# A minibinder against a VOC domain-containing protein

The target was a VOC domain-containing protein from Alphaproteobacteria.

Target sequence: MPTGTIEHANITVTRPERSAELLKQLLGWEVRWQGQSQLGGDTIHVGAPGDGAAYIALYTNAEVQAEKDRRYAKGQPLNHIGLLVDDIAAAEQVVVAAGLEPFGHDDYEPGKRFYFFDWDGIEFEIVSYSD

Starting binder sequence: GKGNKTLTKKERKKAIRVVAASLLFFSDDEPTPKSLAEYAEIAKTYDDSELDYRYKAAQYSAEKSIDLINQ

Computed backbone of the complex, before any changes:
């Protein structure tokens, strides 16, 4: 049986602390590590509790900070990152409270979902299969 | 969802401050007493139910804004 999983995604953001706090509130994740990147910037790793659990690396550097309105083009090269949650209504409350705008709500078997762009133009899909 | 919630004057004043700080934390704005006051004006536009809803979500992010202002 294959045993591979997604180990992490690494994304570039203007303020890793802001993105980390959003992910902590959406997913119940925690900061595992933060420090200087070999690329000359700073990184925060936010992931589920436990050894080997998946995480998101949030990278920034001085160039990114200076371009506060920087955004990735939608759908190139990434469409979105999907995040599974137990309580999609609570997750939507978190997104709205963070000043972000949910869209694309779909209550379609096998689950419910909505999307949002974060402050840096990164699209997230929030999905729940817990009716 | 919003329910039918009524806040006392004291509860509403506290919720405005906390929600404003949270809005500021997630914004691109520099965390200062001035920018906090600007977000307080936005929070004042929410009715009691909306304000209470946002207040319950806001506590971690509000604390972070206050920490940054005090640096």
């Amino acid at each position: 049986m294959p045993t591979g999983t997604i180990e992490h995604a690494n994304i570039t953001v203007t303020r890793p602390e802001r993105s980390a706090e959003l992910l902590k509130q959406l997913l119940g994740w925690e900061v595992r590590w933060q420090g200087q990147s070999q690329l000359g910037g700073d990184t925060i790793h936010v992931g589920a509790p436990g050894d080997g659990a998946a995480y998101i690396a949030l990278y920034t550097n001085a160039e990114v900070q200076a371009e506060k309105d920087r955004r990735y083009a939608k759908g190139q090269p990434l469409n979105h990152i999907g995040l599974l949650v137990d309580d999609i209504a609570a997750a939507e409350q978190v997104v709205v409270a963070a000043g972000l705008e949910p869209f694309g709500h779909d209550d379609y078997e096998p689950g419910k979902r909505f999307y949002f762009f974060d402050w840096d133009g990164i699209e997230f899909e929030i999905v729940s299969y817990s009716d | 969802g919003k329910g039918n919630k009524t806040l006392t004057k004291k509860e509403r004043k506290k919720a405005i401050r906390v929600v404003a700080a949270s809005l500021l934390f997630f914004s691109d704005d520099e965390p200062t007493p001035k920018s906090l006051a600007e977000y307080a004006e936005i929070a004042k536009t929410y009715d009691d139910s909306e304000l209470d809803y946002r207040y319950k979500a806001a506590q971690y992010s509000a604390e972070k804004s206050i920490d940054l202002i005090n640096q």

All structures here were predicted, and the changes in binding were computed from them rather than measured.

## Helix 1, its loop and helix 3

Round 1 made the swaps S22W+S27Y. Binder Ser22, in helix 1, had no consistent partner, while Ser27, in the following loop, made backbone hydrogen bonds to target Arg15 and Arg18. Predicted affinity decreased, and the starting design remained the baseline. The variant could not be placed reliably on the target. Large rings may have crowded the space of two small serines, but neither swap was tested alone.

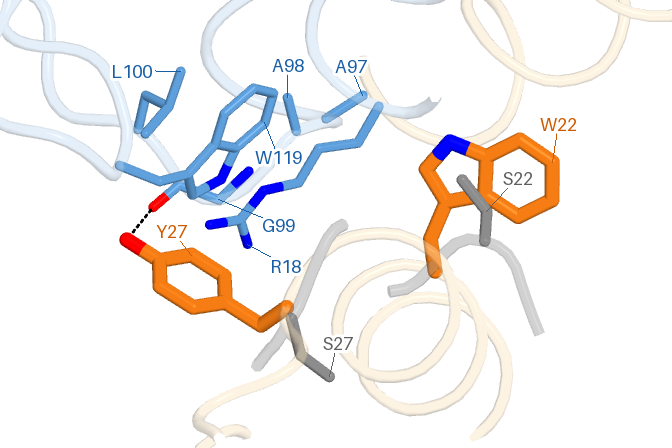
S22W+S27Y near target Arg18, Ala97, Ala98 and Trp119, with old side chains in gray, new ones in orange and target residues in blue. Throughout, dashed lines are the polar contacts of just the one model drawn; the text counts only contacts that most of the models share.

Round 2 tried R54K+S61N in helix 3, where binder Arg54 grazed target Val96 and Ala97, and binder Ser61 grazed target Glu21 and Gln25. The pair lowered predicted affinity and was dropped. No dependable binding mode emerged, and such faint original contacts did not explain why.

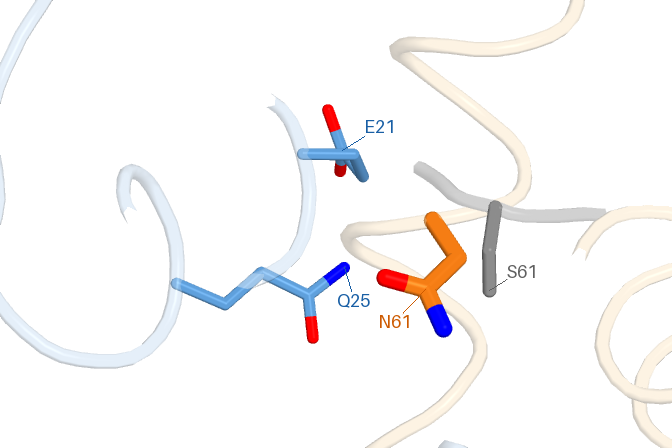
S61N beside target Glu21 and Gln25, with the variant laid onto the earlier pose.

Round 3 combined F26Y+D28F. Binder Phe26 lay against target Arg18, Glu21, Ala98 and Trp119, with backbone hydrogen bonds to Arg18 and Trp119. Binder Asp28 formed a salt bridge with the same arginine. Predicted affinity increased, and both swaps entered the baseline.

Tyr26 kept the packing and the backbone bond to Arg18, lost the one to Trp119, and added a hydrogen bond to target Gln25. Phe28 rested on target Thr14 and Arg18. Elsewhere, binder Ser22 gained a hydrogen bond to the backbone of target Ala97, and binder Tyr53 gained a backbone hydrogen bond to target Gln93 and packing against Val96. A ring with a hydroxyl plausibly suited the partly polar site around position 26, although this round could not separate the two swaps.

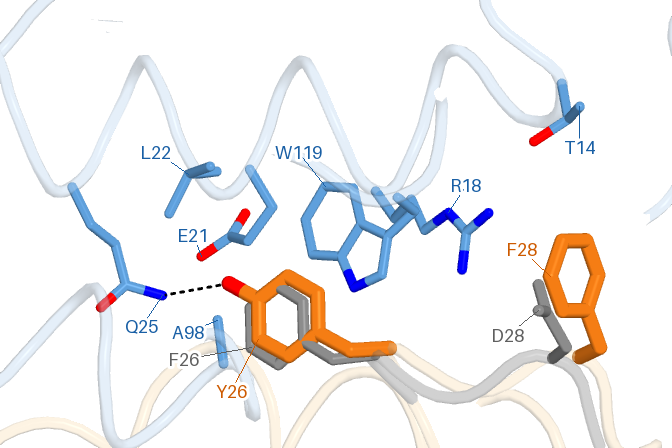
F26Y+D28F among target Thr14, Arg18, Glu21, Gln25, Ala98 and Trp119.

## The aromatic contacts and their neighbours

In round 4, Y53H replaced the binder tyrosine that lay across target Gln93 and Val96 and made a backbone hydrogen bond to Gln93. Predicted affinity decreased sharply, so Tyr53 stayed. The variant's position on the target was uncertain. Histidine's smaller, more polar ring probably covered this stretch of target helix less well.

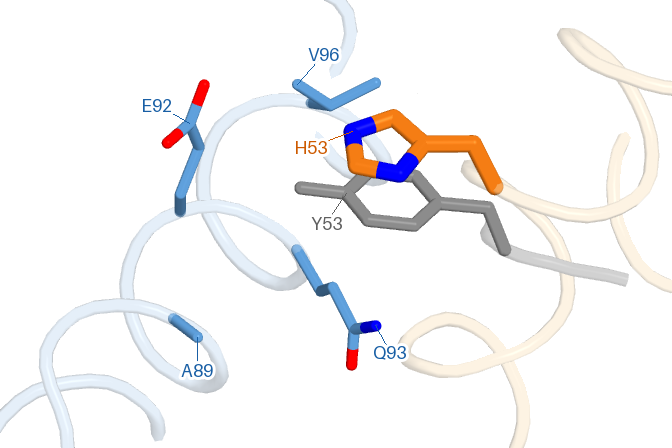
Y53H near target Ala89, Glu92, Gln93 and Val96.

Binder Leu23 only brushed target Ala97 and Gly99 when round 5 introduced L23K. A large decrease in predicted affinity followed, and the swap was discarded. The model found no convincing complex. A charge may have been costly beside small target residues that offered no countercharge, or the leucine may have supported the binder's own fold.

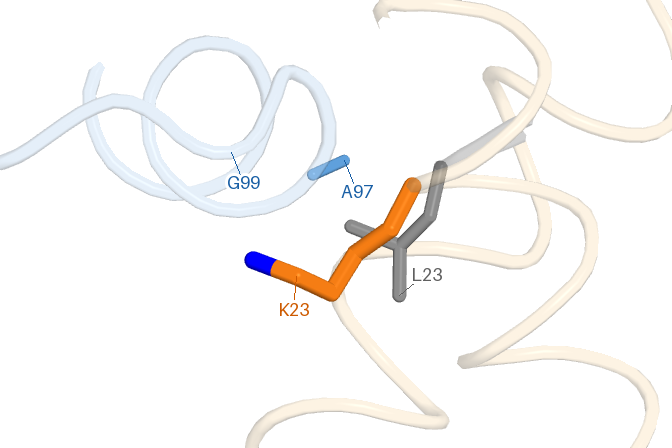
L23K beside target Ala97 and Gly99.

Round 6 made Y26Q, removing the binder side chain that lay against target Arg18, Glu21, Ala98 and Trp119 and hydrogen-bonded to Gln25. Predicted affinity fell steeply, and the baseline kept Tyr26. The variant had no trustworthy placement. Glutamine can still form hydrogen bonds, so the broad aromatic surface was probably what it failed to replace.

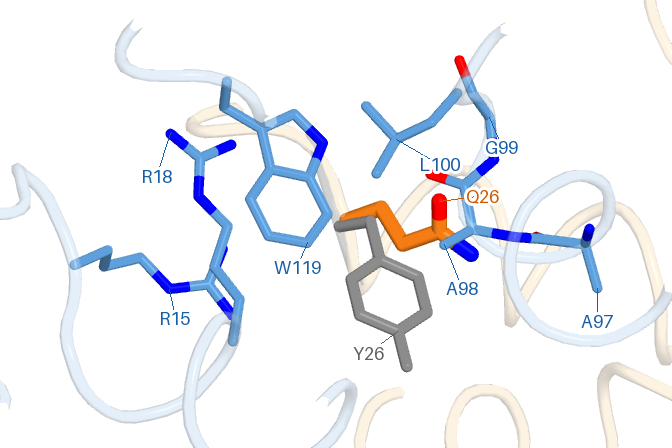
Y26Q near target Arg15, Arg18, Ala98 and Trp119, with the variant laid onto the earlier pose.

Round 7 paired F25G+A58I. Binder Phe25 leaned on target Arg18 and Glu21 and made a backbone hydrogen bond to Arg15, whereas binder Ala58 scarcely reached target Ala97. The result was a large decrease in predicted affinity, and neither swap was kept. The complex could not be modelled with confidence. Glycine removed a ring and may have loosened the helix, but the bulkier isoleucine could also have contributed.

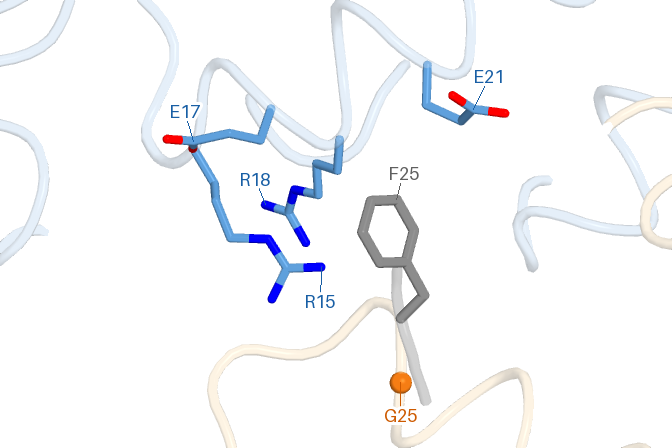
F25G near target Arg15, Glu17, Arg18 and Glu21.

## Opposite target Gln93 to Gly99

Round 8 tested R54K alone. In the current baseline, binder Arg54 lay against target Val96 and hydrogen-bonded to its backbone. Predicted affinity decreased, leaving arginine in place. Lys54 kept the packing but not the hydrogen bond, and the binder shifted. Binder Phe25 and Tyr26 lost their backbone bonds to target Arg15 and Arg18, and Phe25 lost its packing against Arg18. New contacts, from binder Tyr26 to target Ala97 and from binder Phe28 to target Glu17 and Glu21, apparently did not compensate. Positive charge alone seemed insufficient at position 54.

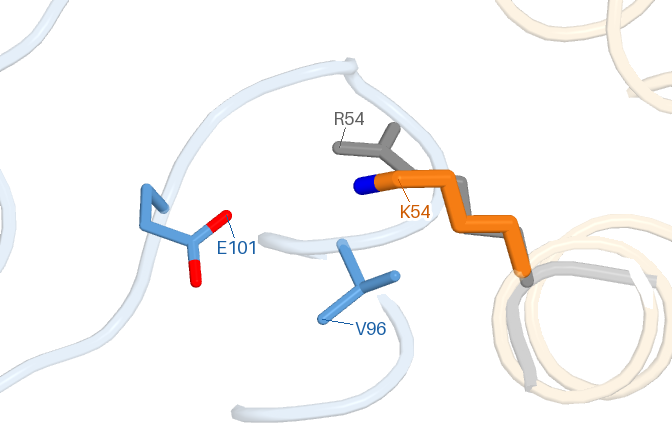
R54K near target Val96 and Glu101, with the old binder laid onto the new pose.

In round 9, K56S shortened a binder lysine that just reached target Gln93. Predicted affinity went down, and the baseline was unchanged. Ser56 made an equally faint contact, while binder Tyr26 lost its hydrogen bond to target Gln25. The local contacts gave no explanation, though serine's weaker preference for helices may have mattered.

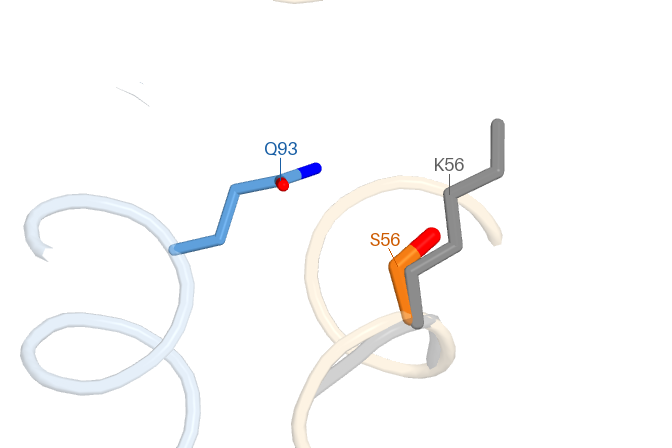
K56S beside target Gln93.

Round 10 applied L23Q to the binder leucine that skimmed target Ala97 and Gly99. This swap greatly decreased predicted affinity and was set aside. No reliable pose was found. Since glutamine is neutral, charge could not be the whole explanation for round 5, and the loss of leucine's nonpolar shape fitted both results better.

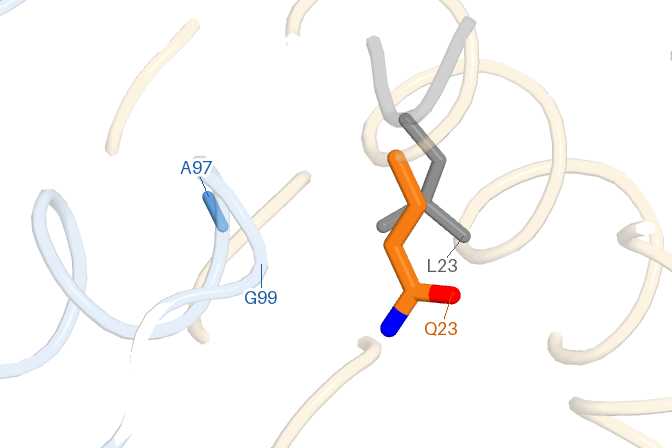
L23Q beside target Ala97 and Gly99.

With Y53I, round 11 revisited the binder ring covering target Gln93 and Val96. The decrease in predicted affinity was large, and tyrosine was retained. The variant's binding mode was unresolved. Neither a smaller ring nor a branched aliphatic group had substituted for Tyr53, suggesting that the site favored its long, flat side chain.

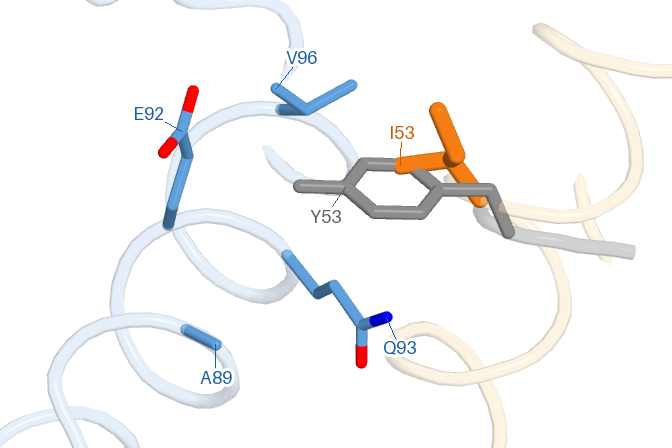
Y53I near target Ala89, Glu92, Gln93 and Val96.

## Around target Arg18 and Glu21

Round 12 made Y60M in helix 3, where binder Tyr60 by then had only marginal contact with target Glu21 and Gln25. Predicted affinity increased, and Met60 joined the baseline. It met the same residues just as lightly, so the contacts did not account for the gain. A flexible side chain that favors helices may simply have fitted this edge more easily.

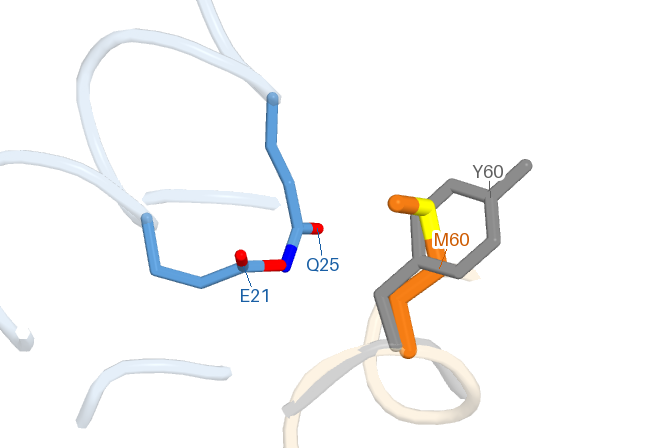
Y60M beside target Glu21 and Gln25.

Round 13 tried F28D, returning a binder loop position to its starting residue. Phe28 had been resting against target Arg18. Predicted affinity increased greatly, and the swap was carried forward. Asp28 restored the salt bridge to Arg18, which appeared to prefer a carboxylate to another ring here. In hindsight, the gain in round 3 probably came from F26Y despite D28F, although position 60 had changed in between.

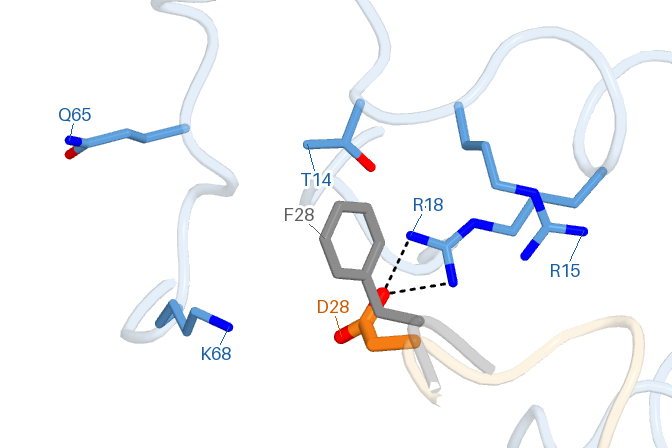
F28D near target Thr14, Arg15, Arg18, Gln65 and Lys68.

Round 14 combined L23M+F25W. Binder Leu23 bordered target Ala97 and Gly99, and binder Phe25 lay on target Arg18 and Glu21 with a backbone hydrogen bond to Arg15. Together the swaps sharply decreased predicted affinity, and both were dropped. Trp25 kept the backbone bond and the Arg18 contact but exchanged Glu21 for target Glu17. Met23 had no persistent partner, and binder Ser22 lost its hydrogen bond to the backbone of target Ala97. Either swap could have disturbed the seating of helix 1.

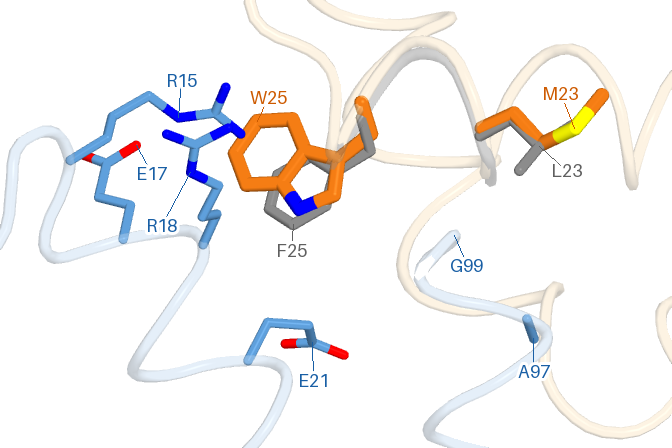
L23M+F25W near target Arg15, Glu17, Arg18, Glu21, Ala97 and Gly99.

## Target Val96, Ala97 and the rim

In round 15, R54Q replaced the binder arginine that lay on target Val96 and bonded to its backbone. Predicted affinity dropped a long way, so Arg54 remained. Gln54 touched target Val96 and Ala97 but lacked the hydrogen bond. Lysine had lost that bond too, which suggested that it depended on arginine's reach and guanidinium group.

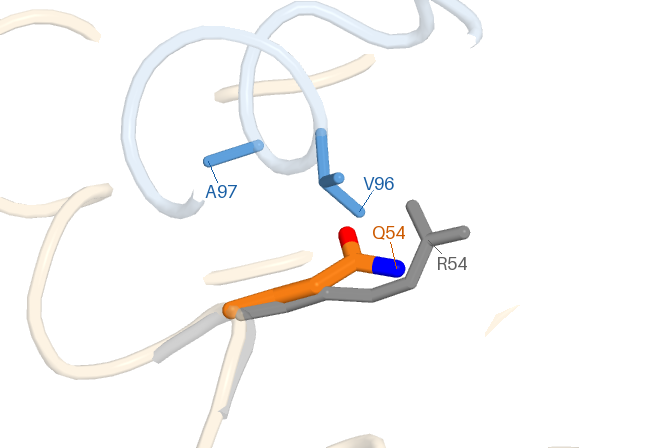
R54Q beside target Val96 and Ala97.

Round 16 introduced E50F+K56E at two peripheral binder positions, Glu50 just touching target Val96 and Lys56 just touching target Gln93. A steep decrease in predicted affinity left the baseline as it was. The variant could not be positioned with any certainty. Altered charges along helix 3 or the added bulk may have been responsible, but the original contacts did not settle the matter.

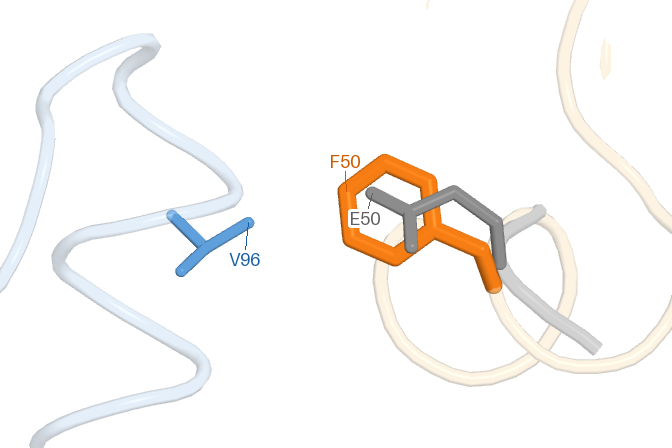
E50F beside target Val96, with the variant laid onto the earlier pose.

Round 17 isolated L23M, changing only the binder leucine at the fringe of target Ala97 and Gly99. Predicted affinity decreased greatly, and Leu23 was kept. Met23 made no lasting contact, binder Ser22 lost its bond to the backbone of target Ala97, and binder Tyr53 lost its backbone bond to target Gln93. Even a nonpolar replacement had fared poorly, so leucine's branched shape probably helped to position the binder's helices. This swap alone could have explained the loss in round 14, leaving the effect of F25W unknown.

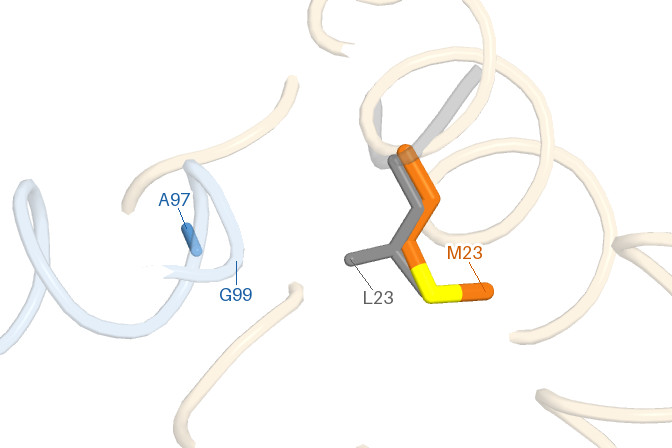
L23M beside target Ala97 and Gly99.

Round 18 made L23M+M60Y. Both old binder residues had only light contacts, Leu23 with target Ala97 and Gly99, and Met60 with target Glu21 and Gln25. The pair brought a large decrease in predicted affinity and was not adopted. Tyr60 settled against Glu21, while binder Lys64 lost its salt bridge to that glutamate, perhaps because the ring competed for it. Met23 again lacked a steady partner, and binder Ser22 again lost its bond to target Ala97. Because L23M was so costly alone, the share due to M60Y was unclear.

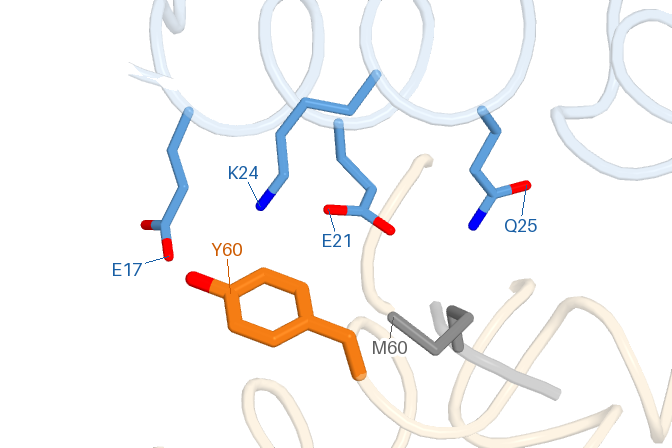
M60Y near target Glu17, Glu21, Lys24 and Gln25.

## The whole interface

The best design was the baseline established in round 13. It differed from the start only by F26Y+Y60M, had much higher predicted affinity, and formed a confidently modelled interface.

Final binder sequence: GKGNKTLTKKERKKAIRVVAASLLFYSDDEPTPKSLAEYAEIAKTYDDSELDYRYKAAQMSAEKSIDLINQ

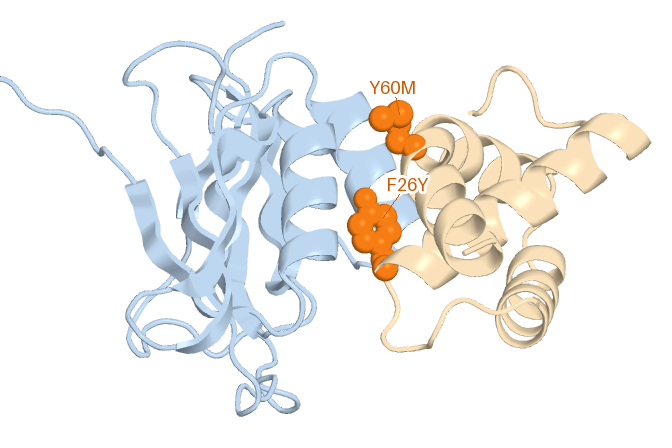
The final complex, with the target in pale blue, the binder in pale orange and the side chains changed by F26Y+Y60M as orange spheres.

The predictions favored a binder that engaged two patches of the target. At the first, target Arg18 and Glu21 were covered by the rings of binder Phe25 and Tyr26, and the tyrosine also reached target Leu22, Ala98 and Trp119. Its earlier hydrogen bond to target Gln25 was not among the final contacts. Backbone hydrogen bonds tied binder residues 25 to 27 to target Arg15 and Arg18. Complementary charges completed the patch, with binder Asp28 paired to target Arg18 and binder Lys64 to target Glu21.

At the second patch, the predictions favored a broad tyrosine ring at binder position 53, over target Gln93 and Val96, while the small binder Ala57 sat against target Gln93 and Val94. Binder Arg54 and Ser22 supplied hydrogen bonds to the backbone of target Val96 and Ala97. At the binder's rim, Leu23 and Lys56 were preferred to the replacements tried, and Met60 to tyrosine, although all three hardly touched the target.

The predictions argued against shrinking the binder's rings at 26 or 53, shortening Arg54, trading the Asp28 salt bridge for aromatic packing, or replacing Leu23, even with a residue as similar as methionine.